Scientist: The target is a DUF2141 domain-containing protein from Sphingomonas: MRIGIAWAFAWAAIALAPAASAQIGEDSESCRNGRGPAIQVNVQGLKDRSGELWLELYPANDTDYLRSDTDLVAEGKVFRRTRSRLPAAGDVAICVRVPQPGTYAVLLRHNRIGRDKFSFWSDGAGIPANRALVRSKPSVEQARVVAGAGITTVSVQMQYLRGFGFSPRS

The starting nanobody, numbered sequentially along its chain, is: QVQLQESGGGLVQAGGSLRLSCAASGSDDNNYSMTWYRQAPGKQREWVATMADNGGTGYASSVEGRFTLSRDNAKNTVYLQMNSLKPEDTAVYYCNLFEDFSSYWGQGTQVTVSS

Predicted complex (target, then binder):
Amino acid sequence: MRIGIAWAFAWAAIALAPAASAQIGEDSESCRNGRGPAIQVNVQGLKDRSGELWLELYPANDTDYLRSDTDLVAEGKVFRRTRSRLPAAGDVAICVRVPQPGTYAVLLRHNRIGRDKFSFWSDGAGIPANRALVRSKPSVEQARVVAGAGITTVSVQMQYLRGFGFSPRS
Amino acid sequence: QVQLQESGGGLVQAGGSLRLSCAASGSDDNNYSMTWYRQAPGKQREWVATMADNGGTGYASSVEGRFTLSRDNAKNTVYLQMNSLKPEDTAVYYCNLFEDFSSYWGQGTQVTVSS
């Protein structure tokens, strides 16, 4: 009479949670909860996770795009900046509320060194058209987003300067 | 609003030296990129030298070893020391500041190098 010990193998199905996207910035709850009107920027091509990510909202015309925030606000024109420290890893999305459905212009900044003014040499920037940035003001056409009543989503490729036009330590 | 003023141009004999200054006003931040360009009569404006906001410097091959950038942060001023000047260096020299996607230009200063 042989007594067999049966090993029961239980197959546990491990439900993998989907990879979480970090929704960041002061307006993140609006995009997370679908409470528009707001613009969500899905961020691609971060060089590193240093500093902050800034999303700025401007009037959709060439005169007002990238004007001083102080001047725009003093004139009662559209301007909004949302910002956050970058998470150490994972996909990143940043949200900005808009006052109503309509056409706006945006700038995504990677403020790597904590200055108020953009450093073309140290920081990163991106615009919705994903055209190469040069040492001139982009046109509003390149920065334009048509926002609906809900959450309008665009993808933006971050861009960083690559040692153009001089030789360090000559 | 940023304003730029060049100074230090003049007439000098070949082999001589001049120091150009570019003073910025309207900002306290010493992290500007400042670039020198020059334009000779009948020629296109050409790049001469850049001081990046991170302190890096670069020079056109025609001036390397003869021209040197320096900065006085207290005066918010960038200098271009021009040594061993040649008649080919005769031009109007312009400074340019790039900040917040905006480009600012000075009015230029004349440098004339006689043989």
């Amino acid at each position: 009479m042989r007594i067999g010990i049966a090993w029961a193998f239980a197959w546990a199905a491990i439900a993998l949670a989907p990879a979480a996207s970090a929704q960041i910035g002061e307006d993140s709850e609006s995009c997370r909860n679908g409470r528009g009107p707001a613009i969500q920027v899905n961020v691609q091509g971060l060089k590193d996770r240093s500093g902050e990510l800034w999303l700025e909202l401007y009037p959709a015309n060439d005169t007002d795009y990238l004007r001083s925030d102080t001047d725009l606000v003093a004139e009662g024109k559209v301007f909004r900046r949302t910002r956050s420290r970058l998470p150490a890893a994972g996909d990143v999305a940043i949200c900005v509320r808009v006052p109503q459905p309509g056409t706006y212009a945006v700038l995504l900044r990677h403020n790597r060194i904590g200055r108020d003014k953009f450093s073309f040499w140290s920081d990163g920037a991106g615009i919705p058209a994903n055209r190469a940035l040069v040492r001139s003001k982009p046109s509003v056409e390149q920065a334009r987003v048509v926002a609906g009543a809900g959450i309008t989503t665009v993808s933006v490729q971050m861009q960083y300067l690559r040692g153009f036009g001089f030789s360090p330590r000559s | 609003q940023v304003q730029l003023q060049e100074s230090g141009g003049g007439l000098v004999q070949a082999g001589g030296s001049l120091r150009l200054s570019c003073a910025a006003s309207g900002s306290d931040d010493n992290n500007y990129s400042m670039t020198w360009y020059r334009q000779a009569p009948g020629k296109q404006r050409e790049w001469v030298a850049t001081m990046a906001d991170n302190g890096g410097t670069g020079y056109a091959s025609s001036v390397e070893g003869r021209f040197t950038l320096s900065r006085d942060n207290a005066k918010n001023t960038v200098y271009l020391q021009m040594n061993s000047l040649k008649p080919e260096d005769t031009a109007v020299y312009y400074c340019n500041l790039f900040e917040d996607f905006s480009s600012y230009w000075g009015q230029g200063t004349q440098v004339t190098v006689s043989s």

Colleague: All structures and binding outcomes here are computed, with no experimental measurements behind them.

Scientist: The binder's Ala52, in CDR2, rests against target Trp121. What does A52L do?

Colleague: Predicted binding is essentially unchanged. Leucine keeps Trp121 and reaches target Phe164, so there seems to be room but little reward for filling it. The starting design remains the incumbent.

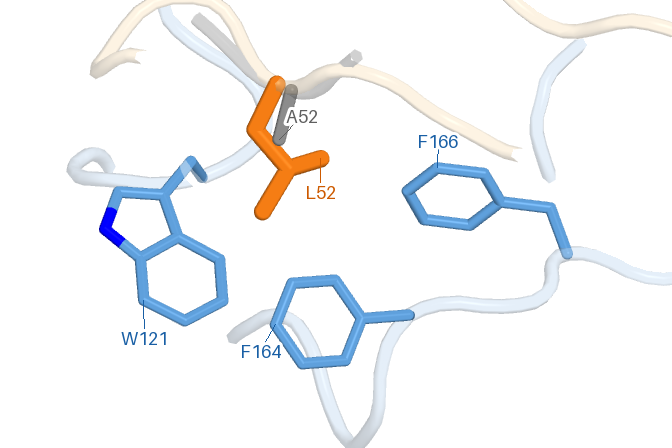
A52L beside target Trp121, Phe164 and Phe166, with the old side chain gray, the new one orange and target residues blue. Each close-up shows one of several predicted models, with close polar atoms joined by dashes; only those that persist from model to model count as bonds in the text.

Scientist: What about D53I with D100N? In CDR2, Asp53 hydrogen-bonds to target Ser119 and touches Trp121. In CDR3, Asp100 contacts target Lys117 and hydrogen-bonds to the Phe118 backbone.

Colleague: The pair is predicted to impair binding, and no reliable pose emerges. Losing a hydrogen bond or negative charge near this basic loop could matter, but the two changes can't be separated.

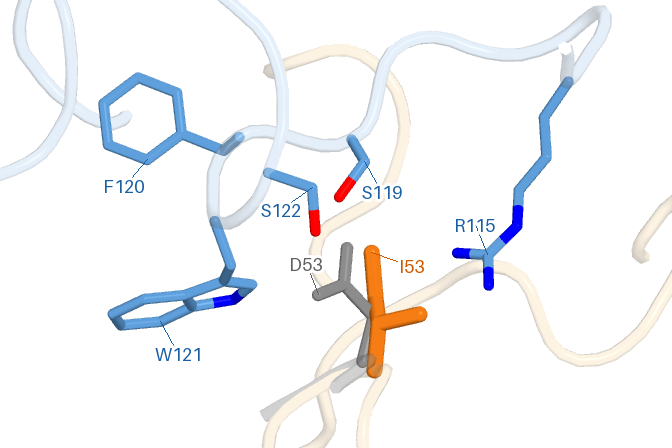
D53I overlaid on the incumbent's pose, near target Ser119, Phe120 and Trp121.

Scientist: Phe101, in CDR3, nestles among target Leu66, Leu107, Phe118 and Pro138. How does F101Y fare?

Colleague: It is predicted to destabilize the complex, leaving the binder's placement uncertain. Tyrosine adds only a hydroxyl, which may be costly to bury among these nonpolar side chains.

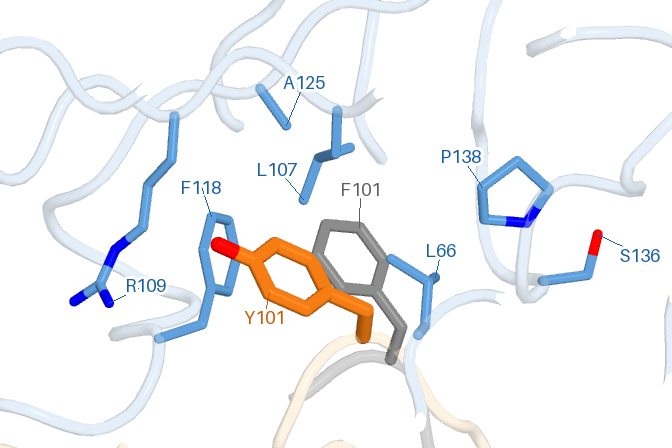
F101Y among target Leu66, Leu107, Phe118 and Pro138.

Scientist: And S33W with G56S? Ser33, in CDR1, touches and hydrogen-bonds to target Trp121, while Gly56, in CDR2, makes no lasting contact.

Colleague: This variant is predicted to improve binding and becomes the incumbent. The pose shifts, with Trp33 meeting target Phe120, Trp121, Arg135, Leu161 and Phe164, and Ser56 touching Trp121 and Phe164. Binder Asn31 and Asp53 also gain hydrogen bonds to the target backbone. A large ring plausibly suits this aromatic patch, though neither change earns the credit alone.

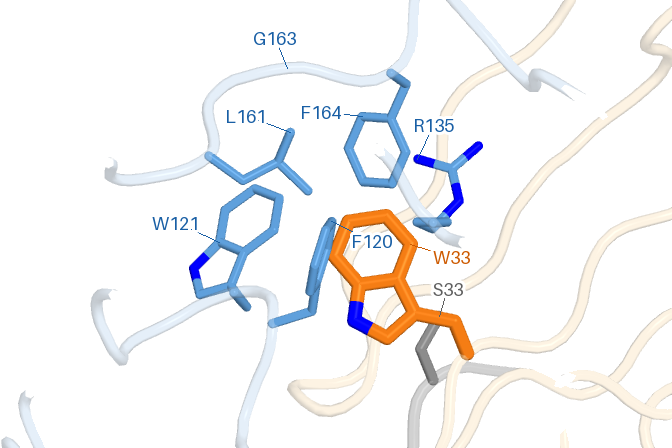
S33W beside target Phe120, Trp121, Arg135, Leu161 and Phe164.

Scientist: Nearby, the binder's Thr35 only grazes target Arg135. What happens with T35F?

Colleague: Binding is predicted to suffer, and the pose is unresolved. A phenyl ring may be too bulky here, so Thr35 stays.

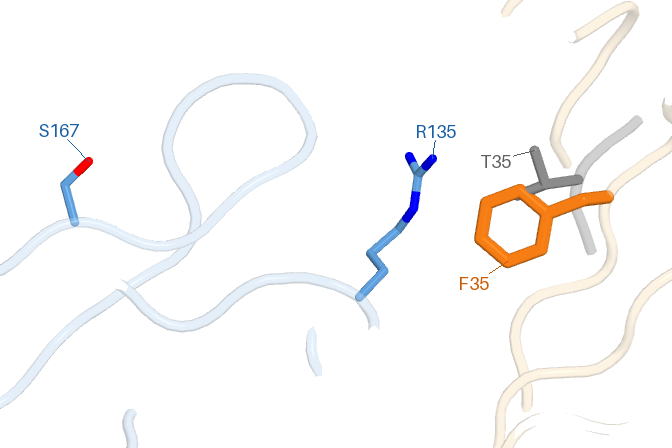
T35F near target Arg135 and Ser167.

Scientist: Consider W33D with D53K. Trp33 covers that aromatic patch, and Asp53 hydrogen-bonds to target Ser119 and the backbone of Phe120 and Trp121.

Colleague: Together they are predicted to destabilize the complex severely, with no dependable pose. Aspartate would put a charge against nonpolar surface, and lysine cannot accept hydrogen bonds as Asp53 can. Either could be responsible.

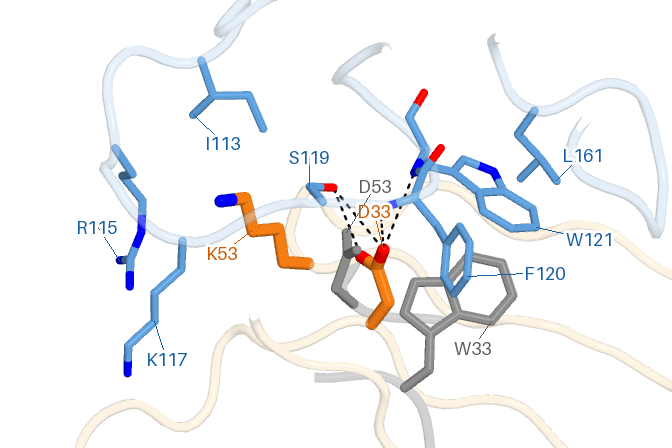
W33D and D53K near target Ser119, Phe120, Trp121 and Leu161.

Scientist: Ser102, in CDR3, has no consistent contact with the target. What does S102H bring?

Colleague: It is predicted to stabilize the complex and is carried forward. His102 lies against target Leu66, although binder Ser56 lets go of Phe164. The ring probably extends the packing that neighboring Phe101 makes on that leucine.

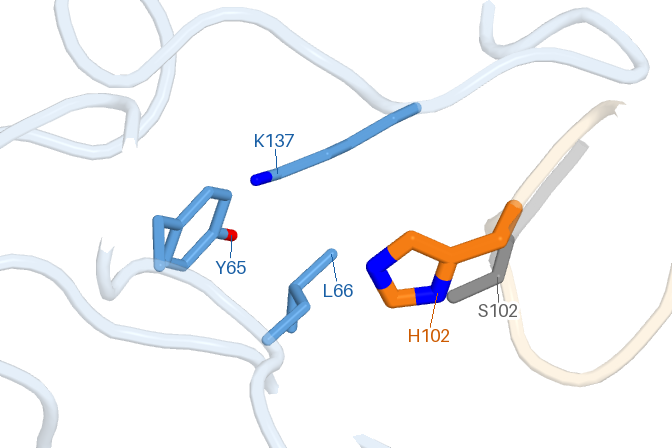
S102H near target Tyr65, Leu66 and Lys137.

Scientist: In CDR1, Asn31 hydrogen-bonds to target Arg115 and the backbone of Lys117 and Phe118. What comes of N31L?

Colleague: The change is predicted to improve binding greatly, giving a new incumbent. Leu31 packs against target Ile113, Arg115 and Lys117. Binder Asp28 gains a salt bridge to Lys117, while Asp29 switches its own from Lys117 to Arg115. Arginine and lysine have long hydrocarbon stems, so leucine may cover those while the aspartates pair with their charged tips.

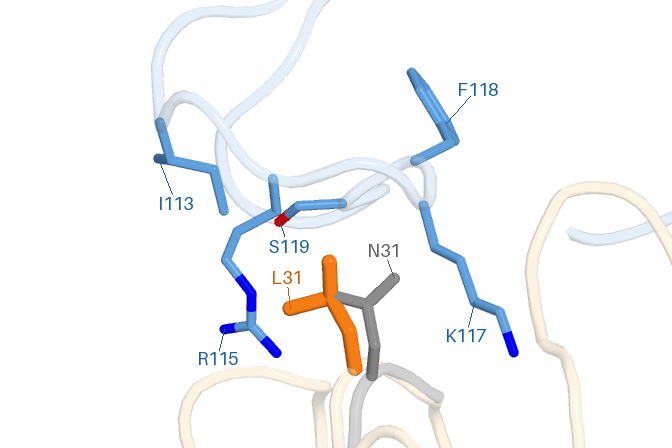
N31L beside target Ile113, Arg115 and Lys117.

Scientist: Phe101 now contacts target Leu66, Leu107, Phe118 and Ala125, and shares a backbone hydrogen bond with Lys137. What about F101P?

Colleague: A large loss of binding is predicted, without a trustworthy pose. Proline removes the aromatic ring, lacks a backbone NH and constrains the loop, any of which could unseat CDR3.

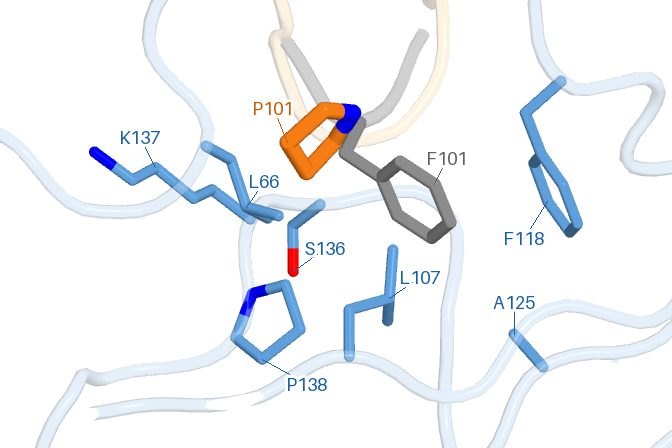
F101P overlaid on the incumbent's pose, near target Leu66, Leu107, Phe118 and Lys137.

Scientist: The binder's Asp29 pairs with target Arg115 and leans on Lys117. How does D29W do?

Colleague: It is predicted to destabilize the complex markedly. Trp29 finds no steady partner, binder Asp28 loses its salt bridge, and Leu31 slips off Ile113 and Lys117. Contacts gained elsewhere don't compensate, suggesting that Asp29's charge helps hold CDR1 in place.

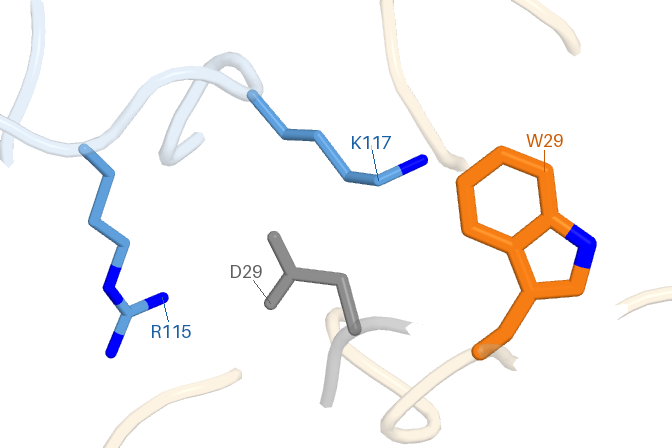
D29W near target Arg115 and Lys117.

Scientist: Take L31I with N54R. Leu31 sits on target Ile113, Arg115 and Lys117, and Asn54, in CDR2, touches Trp121.

Colleague: This pair is predicted to impair binding heavily, and its pose is uncertain. Isoleucine branches closer to the backbone and may fit poorly, or arginine may be unwelcome on an already basic surface. The blame can't be assigned to one.

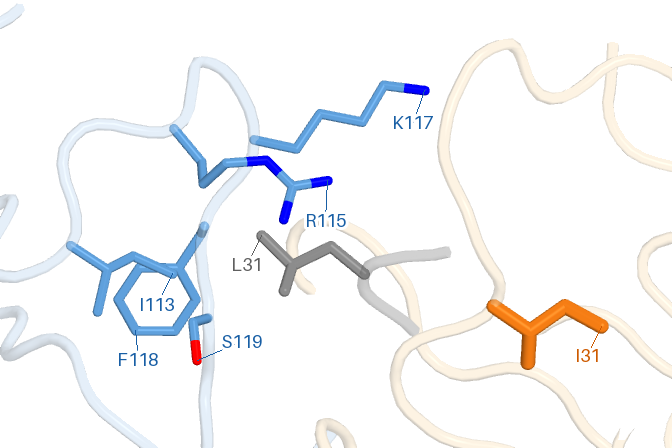
L31I overlaid on the incumbent's pose, near target Ile113, Arg115 and Lys117.

Scientist: And G58S with F101V? Gly58, in CDR2, just brushes target Phe166, while Phe101 occupies the pocket around Leu107 and Phe118.

Colleague: The complex is predicted to be much less stable, with no clear pose. Valine is probably too short for that pocket. That fits a preference for phenylalanine over both tyrosine and proline, though Ser58 may contribute.

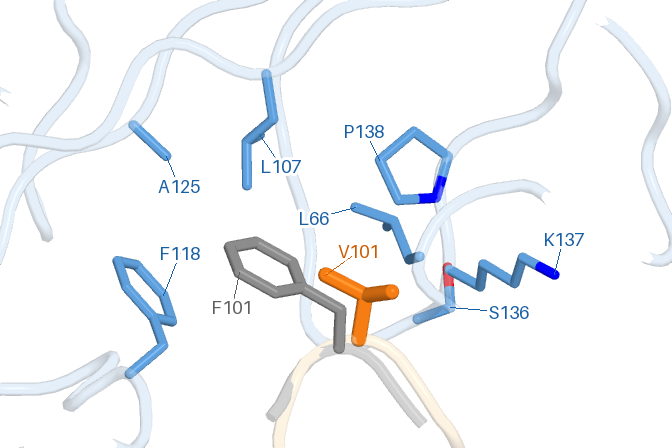
F101V overlaid on the incumbent's pose, near target Leu66, Leu107, Phe118 and Ala125.

Scientist: Phe98, in CDR3, lies against target Phe120, Arg135 and Ser136. What does F98L do?

Colleague: Predicted binding stays about level, so the incumbent keeps Phe98. Leucine holds Phe120 and Arg135 but loses Ser136, and binder Phe101 rearranges its contacts. An aromatic ring seems optional here.

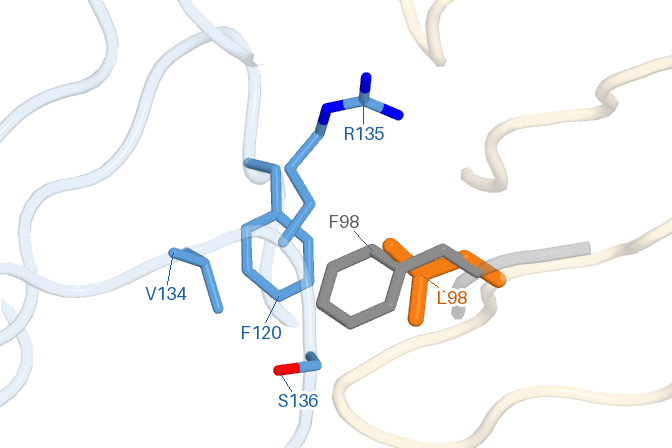
F98L beside target Phe120, Arg135 and Ser136.

Scientist: The binder's His102 rests on target Leu66. What about H102V?

Colleague: It is predicted to impair binding sharply. Like the original serine, valine makes no lasting contact, perhaps for lack of reach. Binder Leu31 also loses target Ile113 and Lys117, a distant effect the local contacts don't explain.

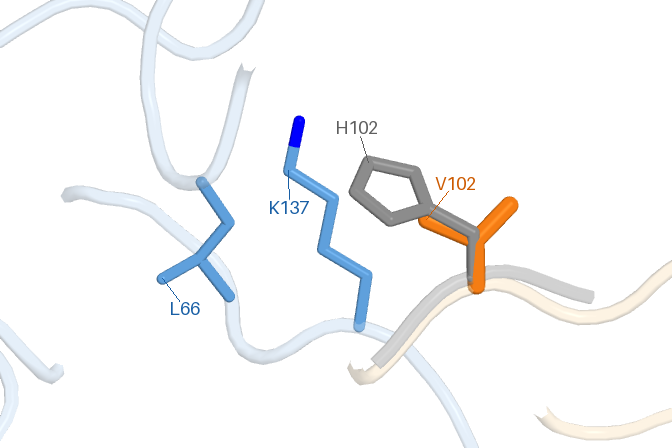
H102V near target Leu66 and Lys137.

Scientist: How about G58V with F98W? Gly58 skims target Phe166, and Phe98 touches Phe120, Arg135 and Ser136.

Colleague: The variant is predicted to destabilize the complex. Val58 reaches target Phe164, and Trp98 contacts Phe118, Phe120 and Arg135, but binder Phe101 loses its backbone hydrogen bond to Lys137. Added bulk at either position may displace CDR3.

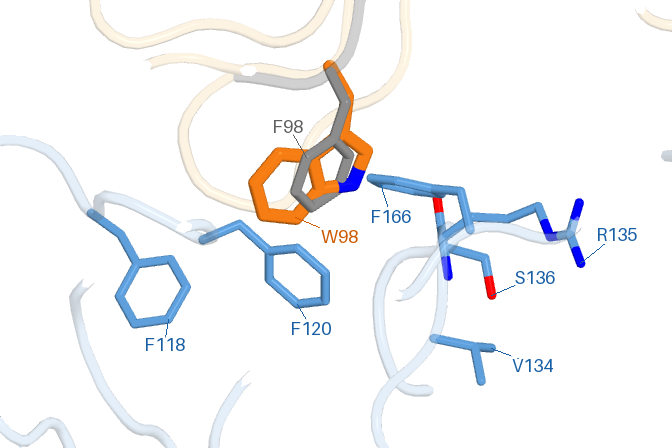
F98W beside target Phe118, Phe120 and Arg135.

Scientist: Which design comes out best overall?

Colleague: The incumbent carrying N31L, S33W, G56S and S102H, which is predicted to bind far better than the start, with a confidently modelled interface: QVQLQESGGGLVQAGGSLRLSCAASGSDDNLYWMTWYRQAPGKQREWVATMADNGSTGYASSVEGRFTLSRDNAKNTVYLQMNSLKPEDTAVYYCNLFEDFHSYWGQGTQVTVSS

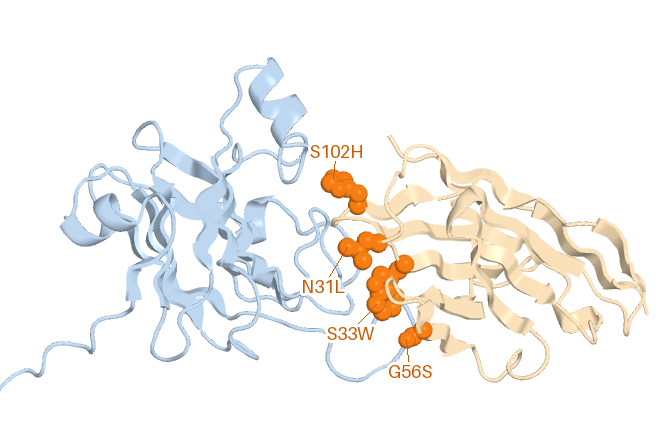
The final complex, with the target pale blue, the binder pale orange and side chains that differ from the start as orange spheres.

Scientist: So what does this target want from a binder?

Colleague: The predictions favor matching three regions. For the target's basic loop around Arg115 and Lys117, they favor leucine at binder position 31, supported by acidic Asp28, Asp29, Glu99 and Asp100.

For the aromatic patch around target Phe120, Trp121 and Phe166, they favor Trp33 with Ser56, while Asp53 supplies hydrogen bonds. Framework Tyr37 and Trp47 add packing on the target's Phe166 to Pro168 stretch.

For the nonpolar pocket of target Leu66, Leu107 and Phe118, they favor phenylalanine at binder position 101, with histidine beside it at 102. Positions 52 and 98 tolerate leucine without predicted gain.

They disfavor large rings at 29 and 35, valine at 102, and a hydroxyl or shorter side chain at 101. Replacing Asp53 or Gly58, or adding positive charge to CDR2, also looks risky, though that evidence comes only from paired changes.